Redesigning an antibody against Rhizobium ClpS

The antibody in this study covered a patch of ClpS made of a helix, the loop leading into it and a neighboring strand. The patch mixed charged and hydrophobic side chains with exposed backbone available for hydrogen bonding. ClpS is the adapter protein of the ATP-dependent Clp protease, here from an unclassified Rhizobium.

Target sequence: MSDNDVVLKPKTKIKPKLEKPKLYKVMLFNDDYTPREFVTMVLKAVFKMSEGAGYRIMLTAHKMGSSVVVVCTKDIAETKVKEAMDYAKEAGFPLMLTAEPEE

Starting antibody Fv: VH: EVQLQQSGAELVRPGASVKLSCTTSGFTFTPDQIHWVKQRPEQGLEWIGRLRIYDGDTKYDPKFQGKATITVDTSSNTAYLHLSSLTSEDTAVYYCDGEYYWSGTDYWGPGTSVTVSS VL: DIVMTQSPSSLTVTTGEKVTMTCKSSQSGDYKLDNSNELTWYQQKPGQSPKLLIYWASTRHSGVPDRFTGSGSGTDFTLSISGVQAEDLAVYYCQNHFIEPLTFGAGTKLELK

All structures and effects on binding described here were predicted by computer, not measured. Residues are numbered sequentially along each chain, not by an antibody numbering scheme.

At the start, the heavy chain lay against target E51, G52 and Y55. Light-chain CDR-L3 followed the target's K48–S50 loop, while CDR-L1 reached the strand at V70 and V71. A script chose the substitutions, and each design was built on and compared with the best one so far, the template.

1. The first substitution was light-chain D30Y. The aspartate had packed against target I76 and K80 and formed a salt bridge with the lysine. This design ranked worse and could not be placed confidently on the target. Exchanging a small acid for a bulky neutral ring may have cost both charge pairing and fit.

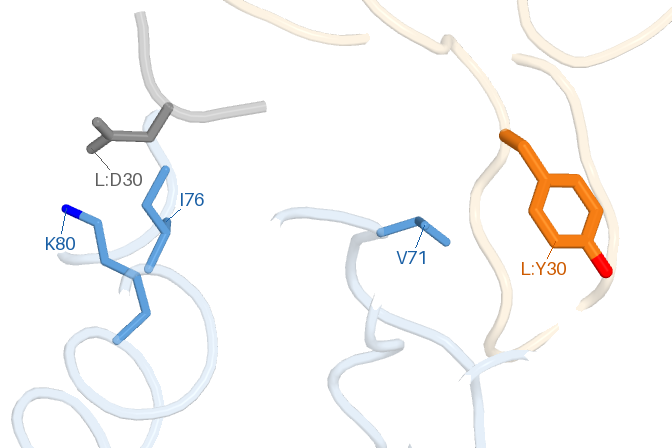
Light-chain D30Y laid onto the earlier pose near target V71, I76 and K80, with the old side chain gray, the new one orange and target residues blue. Throughout, dashed lines are the polar contacts of just the one model drawn; a bond that most other predictions lack is treated as absent in the text.

2. Heavy-chain Y101G was paired with light-chain I99T. The tyrosine had rested on target G52 and Y55, its backbone hydrogen bonding to R56, and the isoleucine had lain against target K48. The pair was expected to hurt binding, and no reliable pose emerged. Both substitutions removed nonpolar surface, so either could have been responsible.

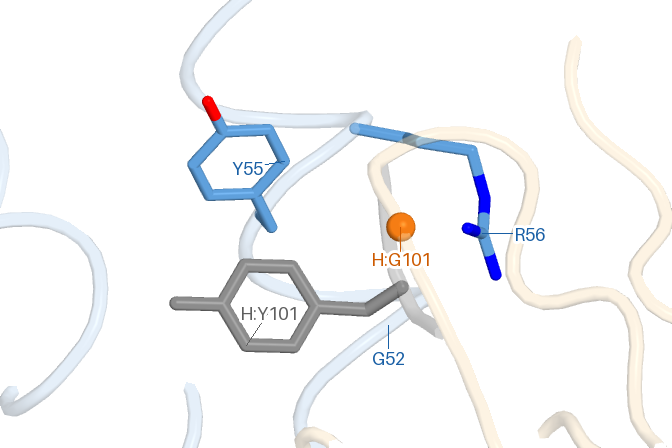
Heavy-chain Y101G laid onto the earlier pose beside target G52, Y55 and R56.

3. Light-chain K32I and D34M came together in CDR-L1. K32 had shared a backbone hydrogen bond with target V71, while D34 had no consistent contact. The design ranked far better and became the template. I32 only grazed target V71 and C72, and M34 made no lasting contact. Heavy-chain R50 gained packing on target E51, while light-chain Y31 left target V70 and F98 left A53. These contacts hardly explain so large a gain, though shedding charges may have suited the hydrophobic strand.

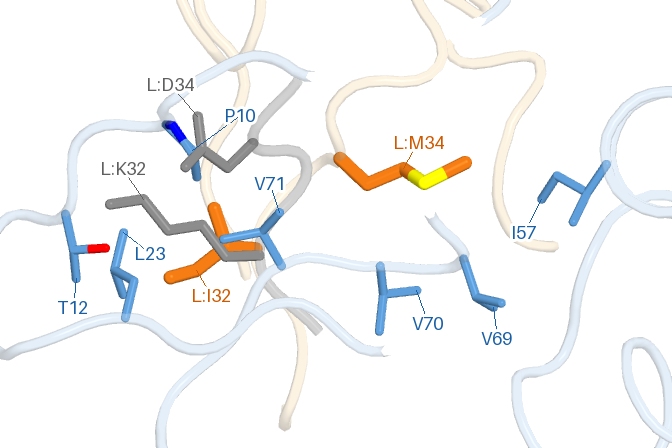
Light-chain K32I and D34M, with the old binder laid onto the new pose, near target L23, I57 and V69–V71.

4. Light-chain F98L replaced a ring that had packed on target M49 and V70, at a position sharing a backbone hydrogen bond with S50. The ranking hardly moved, and the template kept F98. Leucine lost V70 but preserved the M49 contact and the hydrogen bond, suggesting that an aromatic ring was not essential here.

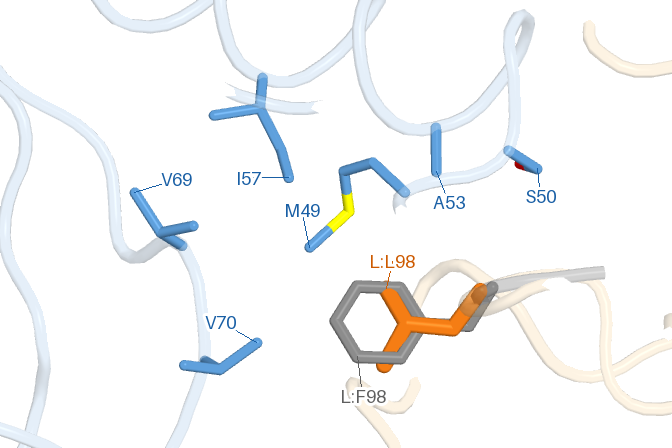
Light-chain F98L among target M49, S50, A53, I57, V69 and V70.

5. Next came light-chain I99S, where isoleucine had leaned on target K48. This was expected to hurt binding greatly. Serine hydrogen bonded to the K48 backbone, but the pose shifted. Light-chain I32 gained target V70, while heavy-chain Q33 and R50 lost their hold on target E51, including R50's salt bridge. Nonpolar packing against the lysine probably positioned the antibody better than the new hydrogen bond did.

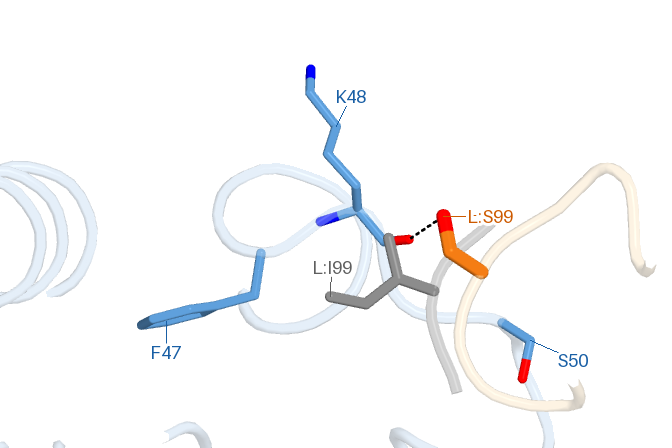
Light-chain I99S beside target F47, K48 and S50.

6. Light-chain Y31L and I32Y changed two lightly engaged residues: Y31 had brushed target I76, and I32 had brushed V71 and C72. The result ranked worse. Y32 packed on target F47, C72, I76 and K80 and hydrogen bonded to the V46 backbone, while L31 made only glancing contacts. Light-chain F98 regained target A53, but heavy-chain D57 lost a salt bridge with target K44. A richer set of local contacts did not make a better design.

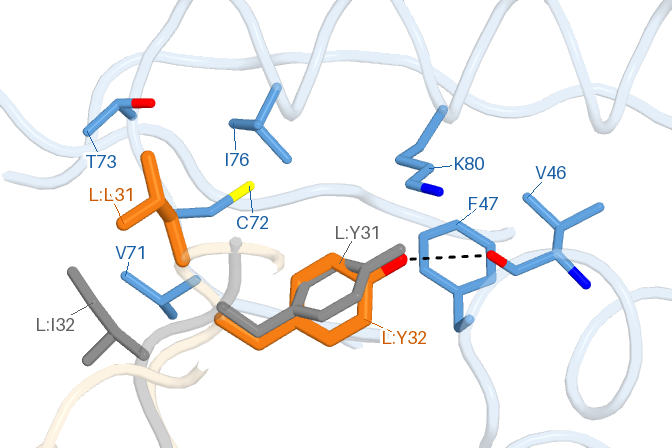
Light-chain I32Y and Y31L near target V46, F47, V71–T73, I76 and K80.

7. Heavy-chain Y100H was combined with light-chain H97S. Y100 had no steady contact, and the backbone of H97 had hydrogen bonded to target S50. Together they were expected to help, and both entered the template. S97 kept the hydrogen bond and H100 stayed off the target. Light-chain I32 gained packing on target V70, although the salt bridge from heavy-chain D57 to target K44 was lost. The benefit was probably indirect, perhaps through loop shape, and cannot be assigned to either substitution.

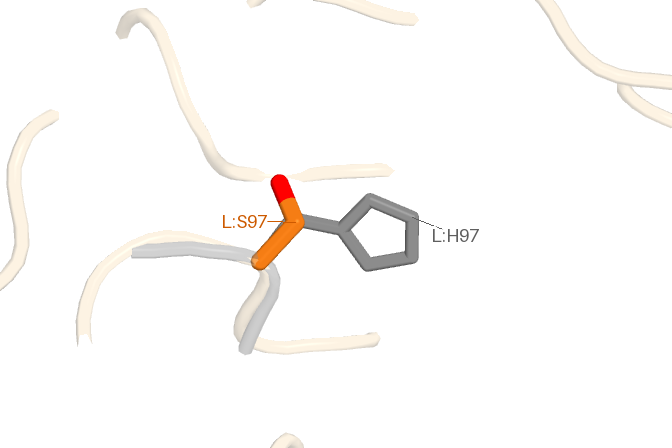
Light-chain H97S, with no target residue close enough to be drawn.

8. Light-chain E100L altered a residue that had packed on target S50 and shared a backbone hydrogen bond with K48. The design ranked far worse, with no dependable pose. Leucine could in principle make the same backbone bond, so the glutamate side chain likely contributed something of its own.

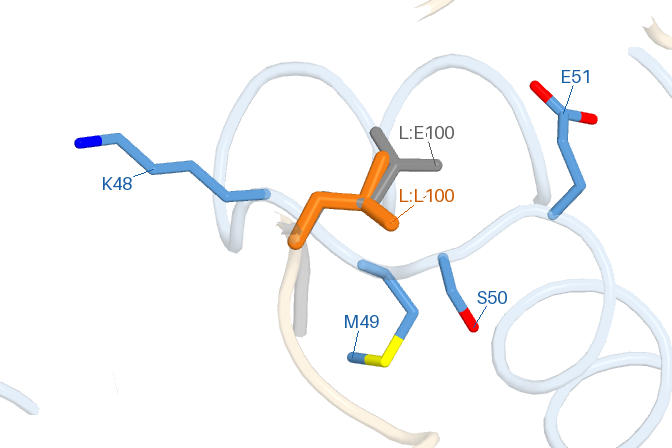
Light-chain E100L laid onto the earlier pose along target K48–E51.

9. This design carried light-chain L33I and F98D. In the template, L33 packed on target L23 and V71 and paired with the V71 backbone, while F98 packed on target M49 and V70 and hydrogen bonded to S50 through its backbone. A large loss of binding was predicted, and the pose became uncertain. A carboxylate among hydrophobic residues is a plausible cause, though isoleucine's different branching could also have mattered.

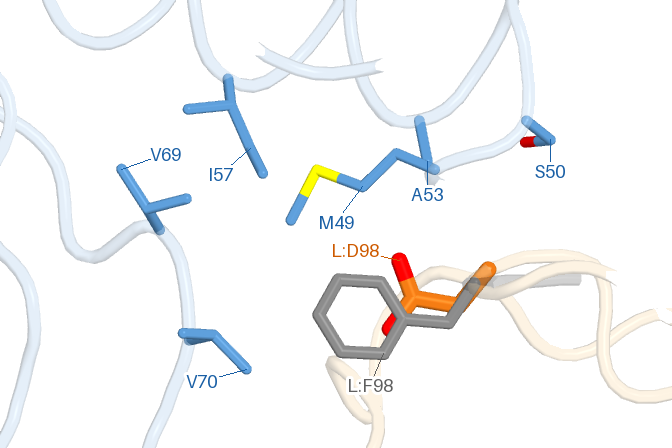
Light-chain F98D among target M49, S50, A53, I57, V69 and V70.

10. Light-chain L102F enlarged a side chain that had only just reached target S50. It ranked far worse, and the antibody had no convincing placement. So faint a contact does not explain the result, but the ring may have crowded CDR-L3 or its neighbors.

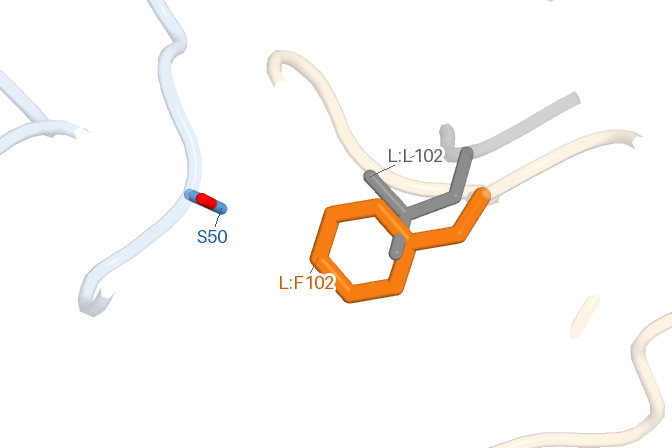
Light-chain L102F next to target S50.

11. Light-chain L33F and F98I were tried together, replacing the leucine on target L23 and V71 and the phenylalanine on M49, S50 and V70. The pair was expected to hurt substantially. F33 kept the leucine's contacts. I98 packed on target M49 and A53 and still paired with the S50 backbone, but lost V70 and a further hydrogen bond to S50. Since losing V70 had been tolerated in design 4, side-chain shape at either position may have been the problem.

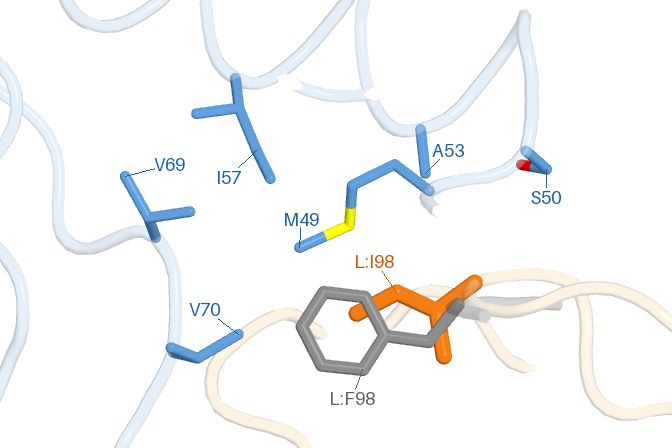
Light-chain F98I among target M49, S50, A53, I57, V69 and V70.

12. Light-chain S97R revisited a position whose backbone hydrogen bonded to target S50. It ranked better, and the arginine joined the template. The backbone bond persisted, light-chain L102 now packed on target S50, and heavy-chain D57 recovered its salt bridge with target K44. Arginine added no direct contact, so it may have worked by settling the surrounding loops.

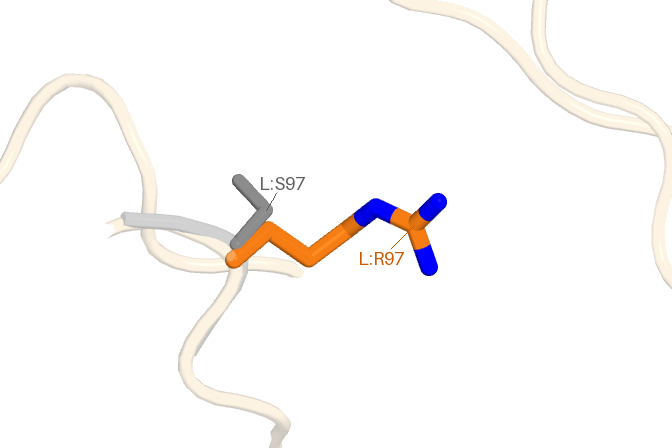
Light-chain S97R, with no target residue near enough to be shown.

13. Light-chain Y31R came with F98N. By now Y31 packed on target P21, L23 and T73 and paired with the T73 backbone, while F98 covered target M49, A53 and V70. The ranking fell sharply. R31 merely skimmed target I76, and N98 kept its backbone bonds to S50 without the packing. Heavy-chain E99 gained a salt bridge with target R56, but contacts with E51, C72 and I76 were lost elsewhere. Polar side chains probably could not replace the rings on these largely nonpolar patches.

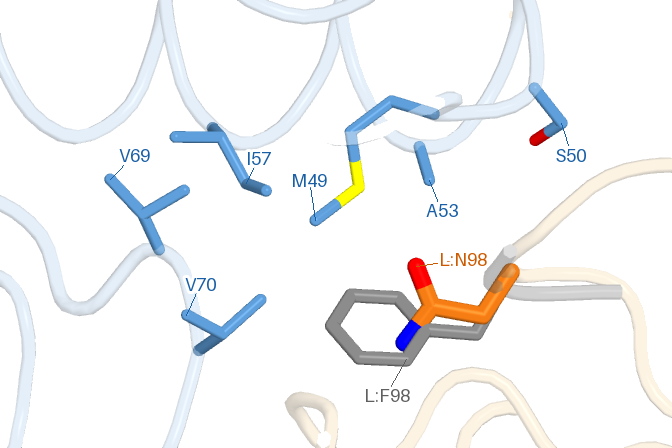
Light-chain F98N among target M49, S50, A53, I57, V69 and V70.

14. Light-chain D30H and Y31F changed the aspartate resting on target I76 and the tyrosine on P21, L23 and T73. This combination was expected to hurt. Both new residues kept that packing, and heavy-chain E99 formed a salt bridge with target R56. However, F31 lacked the backbone bond to T73, and light-chain I32 lost target C72, hinting that CDR-L1 sat less well along the strand.

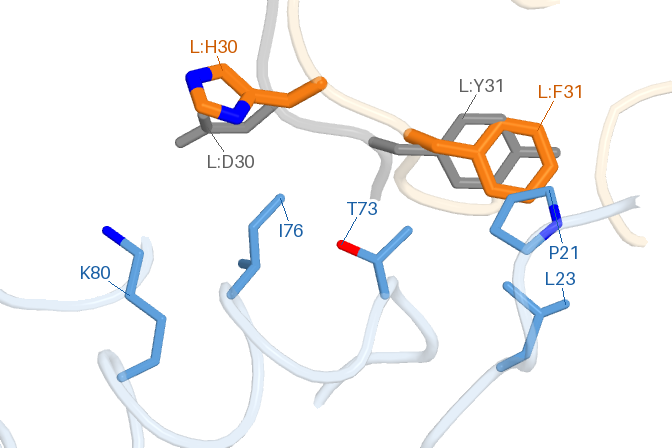
Light-chain Y31F and D30H near target P21, L23, T73, I76 and K80.

15. Heavy-chain Q33I accompanied light-chain E100Q. Q33 had packed on target E51, and E100 had contacted target K48 and S50. The design ranked far worse and yielded no trustworthy pose. Together with design 8, this hinted that the charge of light-chain E100 mattered, although isoleucine beside the target's acidic E51 could also have been at fault.

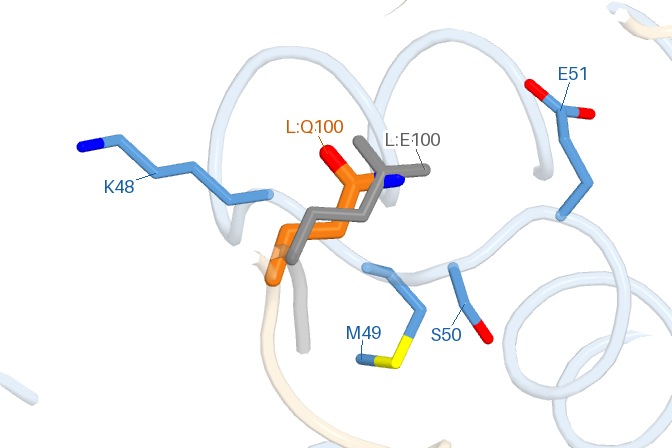
Light-chain E100Q laid onto the earlier pose along target K48–E51.

16. Heavy-chain E99T and light-chain D30I each removed an acid. E99 had faintly touched target G52 and R56, and D30 had packed on target I76. The design ranked below the template. I30 stayed on I76, T99 had no steady contact, and light-chain N35 gained a hydrogen bond to the target's V68 backbone. Heavy-chain Q33 and R50 lost their contacts with target E51, as in design 5, which may account for the drop.

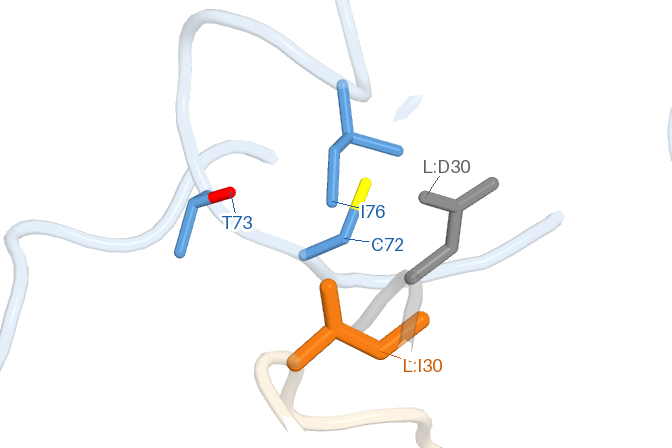
Light-chain D30I, with the old binder laid onto the new pose, near target C72, T73 and I76.

17. Heavy-chain Y101F removed the hydroxyl from a residue that had packed on target E51, G52 and Y55 and hydrogen bonded to R56 through its backbone. It was expected neither to help nor to hurt, and the template stayed unchanged. Phenylalanine kept all those contacts, so the hydroxyl appeared dispensable.

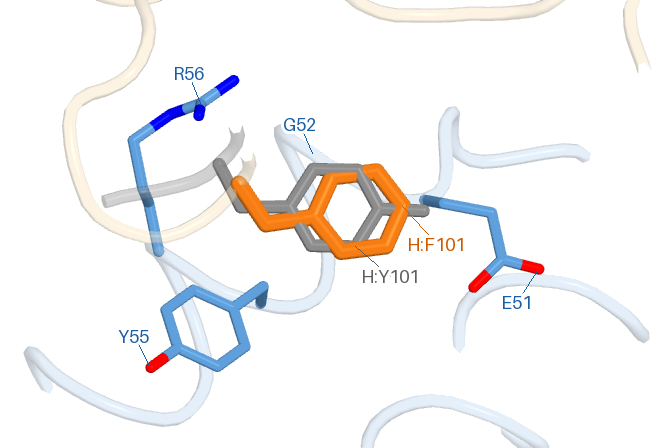
Heavy-chain Y101F against target E51, G52, Y55 and R56.

The best design overall was design 12, carrying heavy-chain Y100H and light-chain K32I, D34M and H97R, the last reached by way of serine. It ranked far better than the start, and its interface was predicted with confidence.

Final sequence: VH: EVQLQQSGAELVRPGASVKLSCTTSGFTFTPDQIHWVKQRPEQGLEWIGRLRIYDGDTKYDPKFQGKATITVDTSSNTAYLHLSSLTSEDTAVYYCDGEHYWSGTDYWGPGTSVTVSS VL: DIVMTQSPSSLTVTTGEKVTMTCKSSQSGDYILMNSNELTWYQQKPGQSPKLLIYWASTRHSGVPDRFTGSGSGTDFTLSISGVQAEDLAVYYCQNRFIEPLTFGAGTKLELK

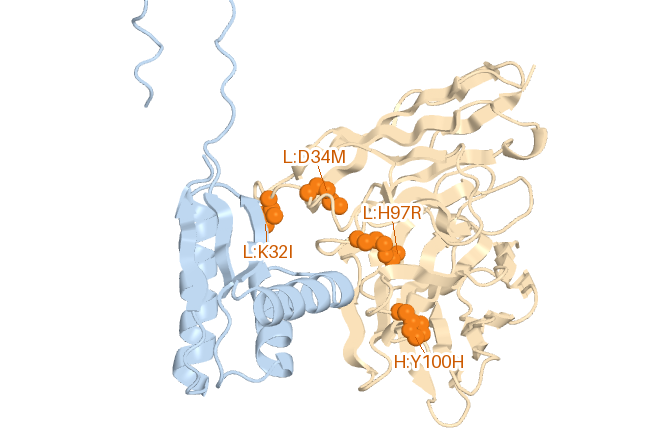
The final complex, with the target pale blue, the binder pale orange and side chains that differ from the start as orange spheres.

Along the target's strand, the predictions favored a largely hydrophobic CDR-L1 with backbone pairing: light-chain Y31 on target P21, L23 and T73, I32 on V70 and C72, and L33 on V71. At the target's K48–S50 loop, they favored backbone hydrogen bonds from CDR-L3, supported by phenylalanine or leucine at light-chain 98, isoleucine at 99, glutamate at 100 and leucine at 102. Arginine was preferred at light-chain 97, apparently for indirect reasons.

On the target's helices, the favored arrangement put an aromatic ring at heavy-chain 101 against target G52 and Y55. Around it, heavy-chain R50 and R52 paired with target E51, heavy-chain D57 with target K44, and light-chain E38 with target R56, on which light-chain W56 also packed.

The predictions argued against small polar residues at light-chain 99, leucine at 100, a ring at 102 and anything that loosened the hold on target E51. Designs that replaced light-chain D30, Y31 or L33, or made position 98 polar, also ranked worse, though mostly with a second substitution present. New contacts were no guarantee of a better ranking, and the favored designs kept nonpolar packing, backbone pairing and the salt bridges to target E51 together.